Refining a nanobody against a lytic polysaccharide monooxygenase

The target is a lytic polysaccharide monooxygenase from Pseudomonadota, possibly a single domain of the protein. Enzymes of this family use copper to cleave polysaccharides by oxidation.

The target sequence is: KIPVRADSIQIFKWEYSAVHATRRWNYFITRSGWDPAKPLTRAQFDEKPFCTIQNDGQPYWKFNLKPAQPTIHQCQLPDRTGYQVILAVWEVADTQMGFYQIVDTHFTDTKGSPVMSPF

The starting nanobody is: QVQLQESGGGLVQPGGSLRLSCAASGSGTSVNSWGWYRQAPGKQRELVAAISRRGSANYADSVKGRFTISRDNAKNTVYLQMNSLKPEDTAVYYCTAQIREDNIMYWGQGTQVTVSS

The predicted pose of the binder on its target:
């Protein structure tokens, strides 16, 4: 589990084996009252993403839809405590499917930097 | 739509200081988090600093102790105070804002910072 502090910025890094034209990245987190003993279905997650990055807002890569390799995003995490799961969704433009990653996290009440940085 | 406008870039000697500003405008411009990225010619874009909704700051190792990010929520503006500038800090600096209303990350057009003798 990746430890996470309250009121933190999370840095997400994508290292692609094959770069694809991209519509967007969406990040979802489990509902505050989710049940880790039950199956991890979409119903266990907030319905709306807490962070979305769309390719069309980018300055230099606006000329095509392929993302930088690696792709690095910063996202404000919502308020949570304890064990939470982040669902990271990479929505490609040249297929009808998205690529998904699951990140297990542990939220604490300690203010500070994300654990993925030296702070 | 949301627009971010950077200012404060320019030419400065090594050891000097600059303060970058970025203001968000448009409908629905409550900002969750702000960030500053930079991109030097021929290099990949790198995250320099970020500040959370409640003001917690995060910095790249290369700028810790020299740069300070701050925000003024009343002016819907983020700042980057850059002290002890080095030639390696030369880059185009971009602000970013994650907008609370749609959770979408927006980017500014960039402002040039050049550190040269």
């Amino acid at each position: 589990k990746i430890p996470v502090r309250a009121d933190s910025i999370q840095i997400f890094k994508w290292e692609y084996s094959a770069v694809h034209a991209t519509r967007r990245w969406n990040y979802f987190i489990t509902r505050s009252g989710w049940d880790p003993a039950k199956p991890l279905t979409r119903a266990q997650f907030d319905e709306k993403p807490f962070c979305t990055i769309q390719n069309d807002g980018q300055p230099y890569w606006k000329f095509n839809l392929k993302p930088a390799q690696p792709t690095i995003h910063q996202c404000q995490l919502p308020d949570r405590t304890g064990y939470q799961v982040i669902l990271a969704v990479w929505e490609v433009a040249d297929t009808q499917m998205g690529f998904y990653q699951i990140v297990d996290t542990h939220f604490t009440d300690t203010k500070g930097s994300p654990v993925m940085s030296p702070f | 739509q949301v627009q971010l406008q950077e200012s404060g870039g320019g030419l400065v000697q090594p050891g000097g200081s600059l303060r970058l500003s970025c203001a968000a405008s448009g409908s629905g411009t409550s900002v969750n988090s702000w960030g500053w990225y930079r991109q030097a010619p021929g290099k990949q874009r790198e995250l320099v600093a970020a500040i959370s909704r409640r003001g917690s700051a995060n910095y790249a190792d290369s700028v810790k102790g020299r740069f300070t990010i701050s925000r003024d929520n009343a002016k819907n503006t983020v700042y980057l105070q850059m002290n002890s500038l080095k030639p390696e800090d030369t880059a185009v600096y971009y602000c970013t804002a994650q907008i609370r209303e749609d959770n979408i990350m927006y980017w500014g057009q960039g402002t040039q910072v050049t550190v040269s003798s």

Residues are numbered sequentially along each chain, without an antibody numbering scheme. The starting site lies mainly on target strands that carry Asp7 to Ile11, Phe50 to Ile53, and Gln74 to Gln76. All structures and effects on binding described here are computed, and none is measured.

The first candidate makes the change S33L in the binder's CDR1, where the serine only grazes target Ile9, Gln74 and Gln76. Predicted binding is essentially unchanged, and the starting design remains the current lead. Leucine packs against target Ile9, Gln74 and Cys75, but the pose shifts, gaining salt bridges and losing hydrogen bonds elsewhere. These effects may cancel.

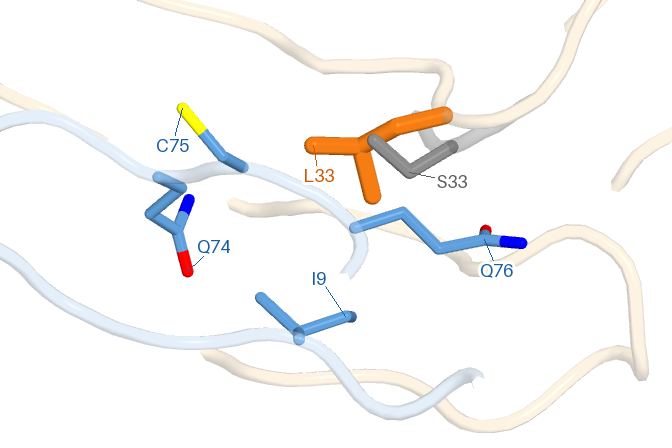
S33L beside target Ile9, Gln74 and Gln76, with the old side chain in gray, the new one in orange and target residues in blue. These views use one predicted model apiece and draw its polar contacts as dashes; the text goes by what most predictions agree on, which may be fewer bonds.

The next change is S52N in CDR2. This serine hydrogen-bonds to the side chain and backbone of target Asp7 and packs against Asp7 and Ile9. Predicted binding is reduced, so the serine stays. The variant cannot be placed with confidence, leaving no reliable contacts to inspect, but the larger amide may be hard to accommodate.

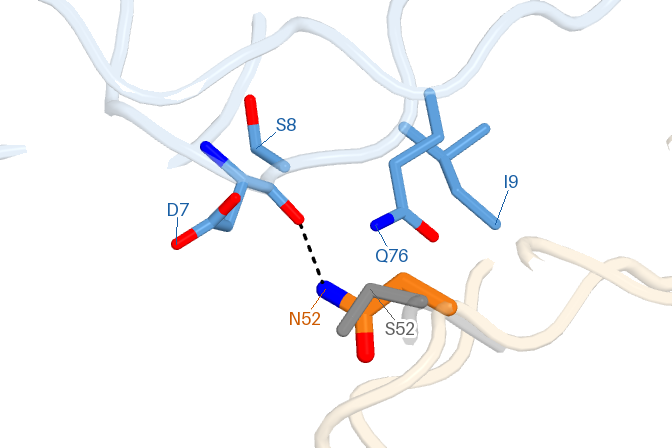
S52N with target Asp7, Ser8, Ile9 and Gln76.

R54A removes a CDR2 arginine that forms salt bridges with target Asp7 and Asp79. The change leaves predicted binding about the same and is not kept. Alanine retains the backbone hydrogen bond to Asp7, while the salt bridges and binder Ser52's contacts with Asp7 disappear. The charge pairs apparently contribute little, perhaps because water competes well for them.

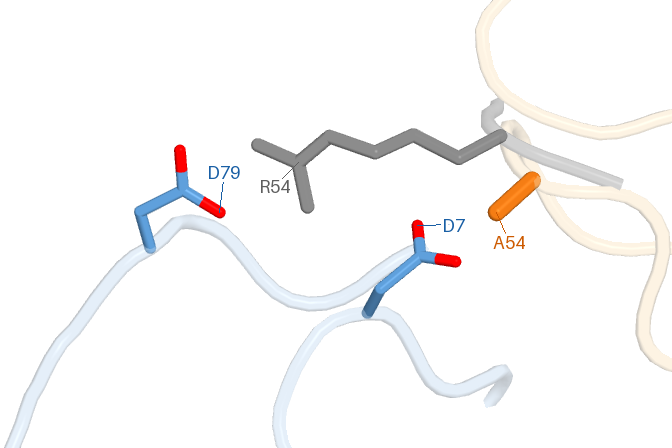
R54A with target Asp7 and Asp79.

N58V replaces a CDR2 asparagine that lightly touches target Ile9. Predicted binding is improved, and this candidate becomes the current lead. Valine only brushes target Ile11, and binder Ser52 loses its bond to the Asp7 backbone, so the contacts do not explain the gain. A nonpolar side chain may simply be a better neighbor for isoleucines.

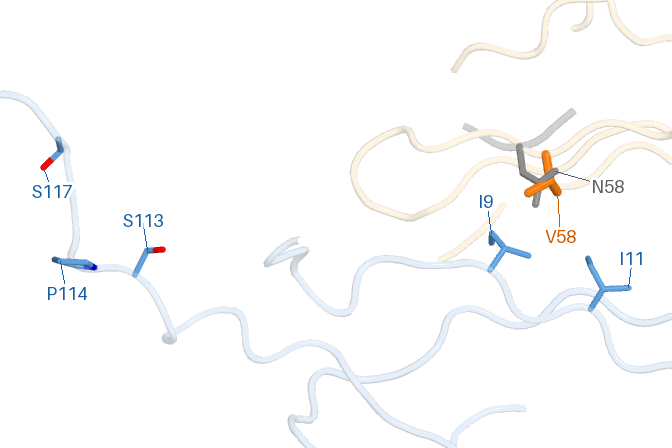
N58V near target Ile9, Ile11 and Ser117.

With Val58 in place, S56Y enlarges a CDR2 residue that has only marginal contact with target Asp7 and Ile9. There is no appreciable change in predicted binding, and the current lead stands. The ring packs against target Arg5 and Pro114, so added contact need not bring added benefit.

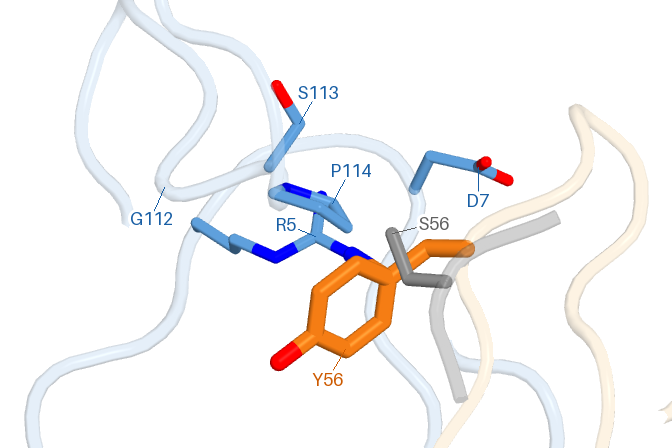
S56Y with target Arg5, Asp7 and Pro114.

Another candidate combines S52Q, G55K and S56K in CDR2. Ser52 still hydrogen-bonds to target Asp7 and packs on Ile9, while Gly55 and Ser56 just reach Asp7. Predicted binding is greatly reduced, and the candidate is dropped. No dependable pose emerges. Crowding or the added positive charge could be responsible, but the changes cannot be separated.

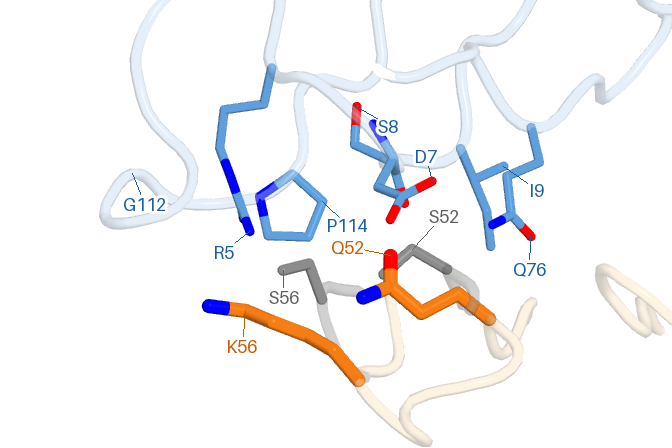
S52Q and S56K with target Arg5, Asp7, Ile9 and Pro114.

S52H on its own puts an imidazole ring where the serine meets target Asp7 and Ile9. The result is a large reduction in predicted binding, and the current lead is retained. The pose is again uncertain. Histidine can form hydrogen bonds, so its bulk is the likelier obstacle.

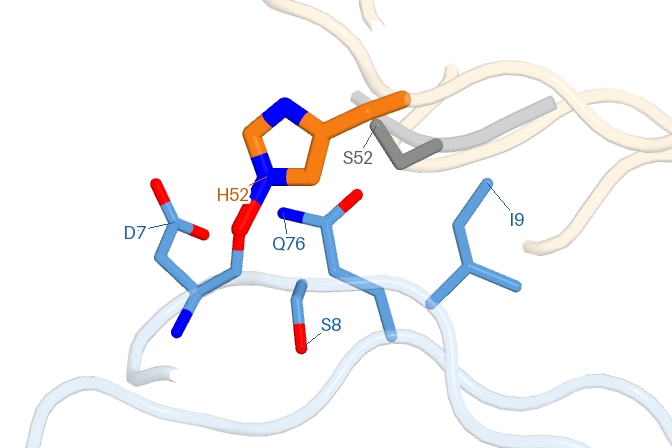
S52H with target Asp7, Ser8, Ile9 and Gln76.

S52I is then paired with I104L. The first replaces the same serine beside target Asp7 and Ile9, and the second alters a CDR3 isoleucine that rests on target Thr52 and Gln54. Predicted binding is sharply reduced, and neither change is kept. The complex has no trustworthy pose. Branched bulk at binder position 52 is the natural suspect, although I104L is not tested alone.

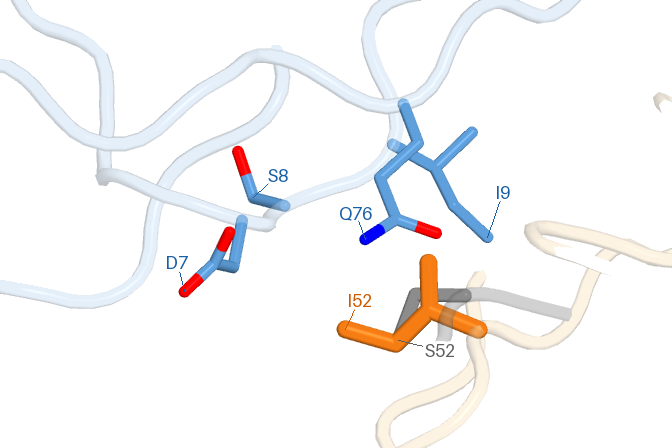
S52I with target Asp7, Ser8, Ile9 and Gln76.

S52N returns, this time alongside Val58, again replacing the hydroxyl that bonds to target Asp7. Predicted binding is reduced relative to the current lead, which stays. Asparagine bonds to the Asp7 backbone and packs on target Ile9 and Gln76. Binder Arg53 gains a salt bridge to Asp7, but Arg54 loses its backbone bond and packing there, suggesting that the loop must adjust to fit the amide.

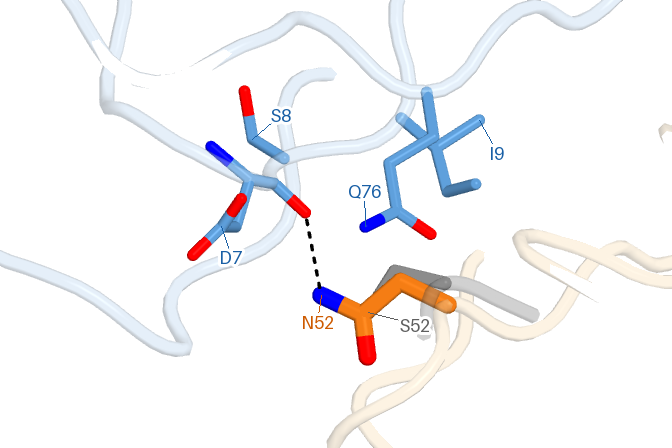
S52N in the Val58 background, with target Asp7, Ser8, Ile9 and Gln76.

A50S, S52Y and G55Y come together in CDR2. Ala50 packs on target Gln74, Ser52 contacts Asp7 and Ile9, and Gly55 skims Asp7. This combination strongly reduces predicted binding and is set aside. Its placement is unreliable. Tyrosine at binder position 52 fits the pattern of crowding, though the other changes may contribute.

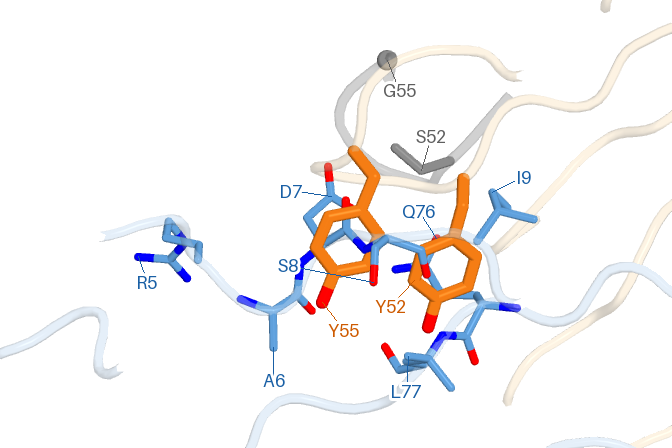
S52Y and G55Y laid onto the earlier design's pose, with target Arg5, Asp7, Ile9 and Gln76.

The following candidate carries W34M in CDR1 with N103G and M105Q in CDR3. Trp34 hardly touches target Gln74. Asn103 bonds to the backbone of target Pro49 and packs on Phe50, Met105 packs on Ile53 and Gln74, and both pair their backbones with target Thr52. Predicted binding is improved, and all three changes enter the current lead.

Met34 makes no steady target contact, and Gly103 keeps only the backbone pairing. Gln105 keeps its pairing too, packs on target Cys51 and Ile53, and bonds to the backbone of Gln74. Binder Ser33 now hydrogen-bonds to target Gln74 and Gln76, while Ser52 lets go of Asp7. Glutamine's amide offers a bond that methionine could not readily make, a plausible benefit, but no single change can be credited.

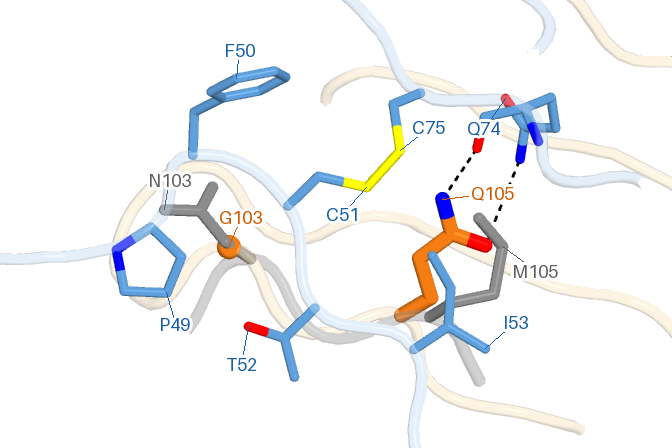
M105Q and N103G with target Phe50, Cys51, Thr52, Ile53 and Gln74.

N32L changes a CDR1 asparagine that packs against target Gln76. The candidate shows improved predicted binding and takes over as the current lead. Leucine touches the same residue, so the contacts give no clear reason. It may cover the nonpolar stem of the glutamine at a lower cost in displaced water.

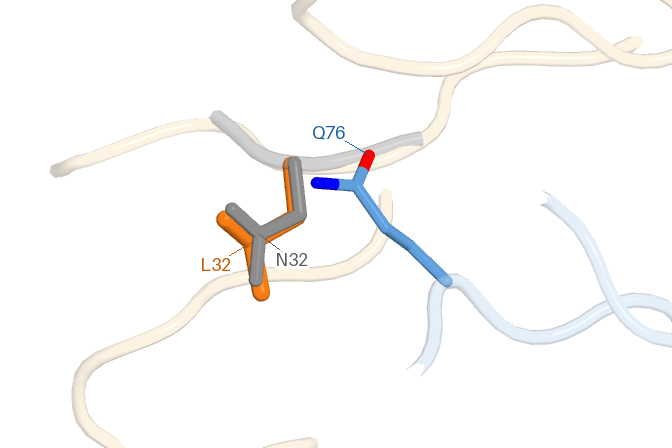
N32L against target Gln76.

G103L adds a side chain to the CDR3 glycine whose backbone pairs with target Thr52. Predicted binding is much reduced, so glycine is retained. The pairing survives, but binder Gln98 loses its packing on target Cys75 and Gln76, and binder Arg45 loses a salt bridge to Asp56. Leucine probably disturbs the way CDR3 sits, despite some new packing elsewhere.

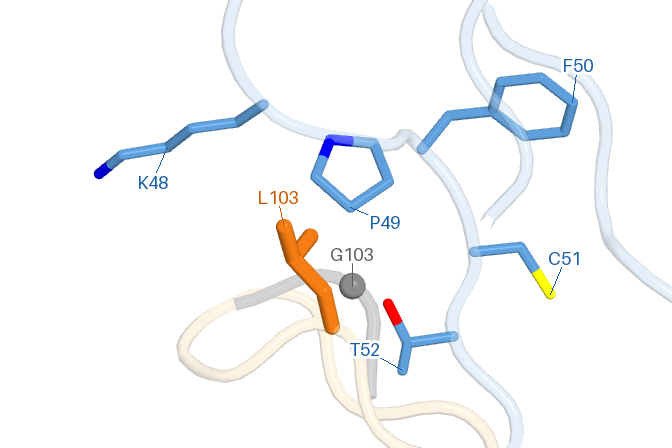
G103L with target Pro49, Phe50, Cys51 and Thr52.

S52A and Y59I are introduced together in CDR2. By now Ser52 only packs on target Ile9, and Tyr59 has no steady target contact. The pair improves predicted binding and is carried into the current lead.

Ala52 nestles against target Ser8, Ile9 and Gln76. Ile59 packs on target Met116 and forms backbone hydrogen bonds with Ser117 and Phe119, while binder Ala57 pairs with Val115. The end of the target chain thus lies along the binder like an extra β strand. Isoleucine favors strand geometry, and alanine suits a tight space where the hydroxyl has lost its partner. Either or both may account for the gain.

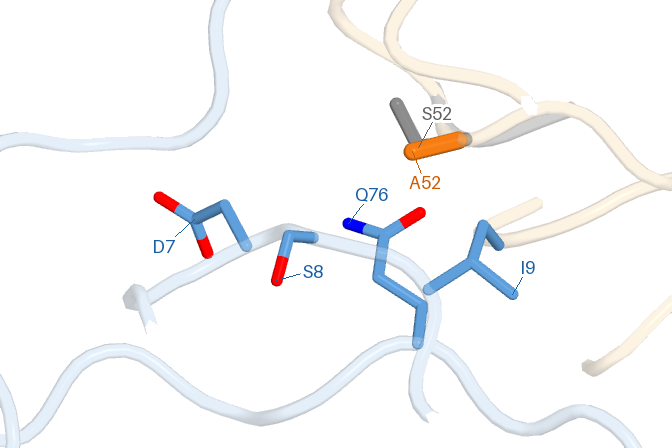
S52A with target Asp7, Ser8, Ile9 and Gln76.

Q98R replaces a CDR3 glutamine that hydrogen-bonds to the backbones of target Phe50 and Gln76 and packs on Cys75 and Gln76. A steep reduction in predicted binding follows, and the glutamine stays. Arginine instead packs on target Cys51 and bonds to the backbones of Thr52 and Gln74. Binder Leu32, Leu47 and Ala57 also lose contacts. The longer, charged side chain seems unable to reproduce the original bridge between strands.

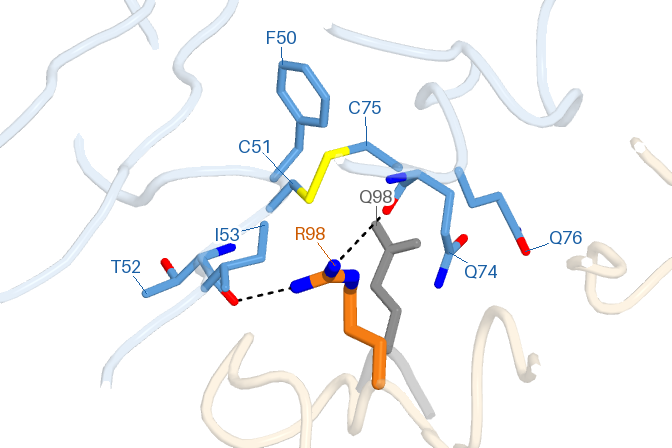
Q98R with target Phe50, Cys51, Thr52, Gln74 and Gln76.

A further candidate combines L32N, V58L and Q105M. Leu32 rests on target Gln76, and Val58 now packs on Ile9, Ile11 and Phe119. Gln105 packs on target Cys51 and Ile53 and bonds to the backbones of Thr52 and Gln74. Predicted binding is reduced, and the current lead holds.

Asn32 still touches Gln76, but Leu58 misses Phe119, and Met105 lacks both the Cys51 contact and the bond to Gln74. Binder Ala57 also loses its pairing with target Val115. Since N32L helped on its own, reversing it probably contributes, while the shares of the other changes remain unknown.

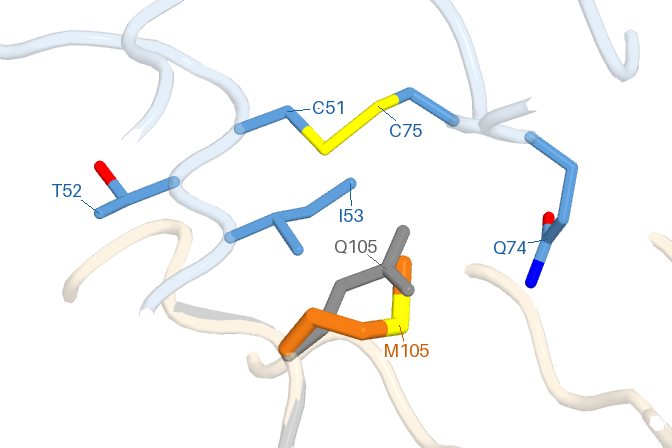
Q105M with target Cys51, Thr52, Ile53 and Gln74.

The best design overall carries N32L, W34M, S52A, N58V, Y59I, N103G and M105Q. Its modelled interface is confident, and its predicted binding is greatly improved over the start.

Its sequence is: QVQLQESGGGLVQPGGSLRLSCAASGSGTSVLSMGWYRQAPGKQRELVAAIARRGSAVIADSVKGRFTISRDNAKNTVYLQMNSLKPEDTAVYYCTAQIREDGIQYWGQGTQVTVSS

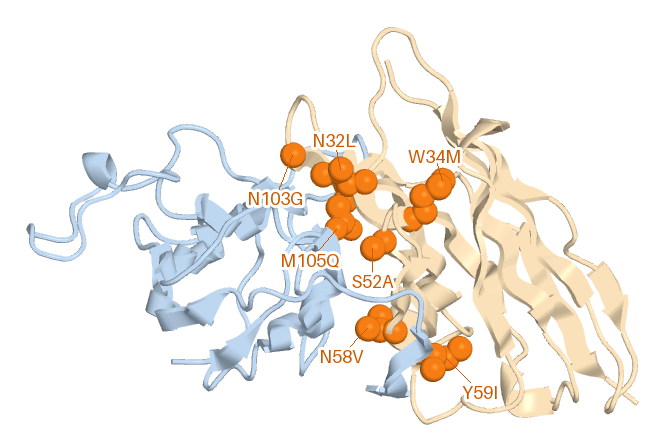
The final complex, with the target in pale blue, the binder in pale orange and the side chains that differ from the start as orange spheres.

The predictions favor a binder that pairs with exposed target backbone, using positions 103 and 105 at target Thr52 and positions 57 to 61 along target Val115 to Phe119. Around target Gln74 and Gln76, they favor neutral polar groups, with binder Gln98 bridging strands, supported by Ser33 and probably Gln105. Nonpolar side chains suit the remaining key positions: Leu32 on target Gln76, Val58 among Ile9, Ile11 and Phe119, and probably Ile59 on Met116.

Binder position 52 appears to need serine or alanine, since every candidate with anything larger there has reduced predicted binding. Leucine at binder position 103 and arginine at 98 are also best avoided. The salt bridges from position 54 seem dispensable, and extra bulk at 33 or 56 brings no predicted gain.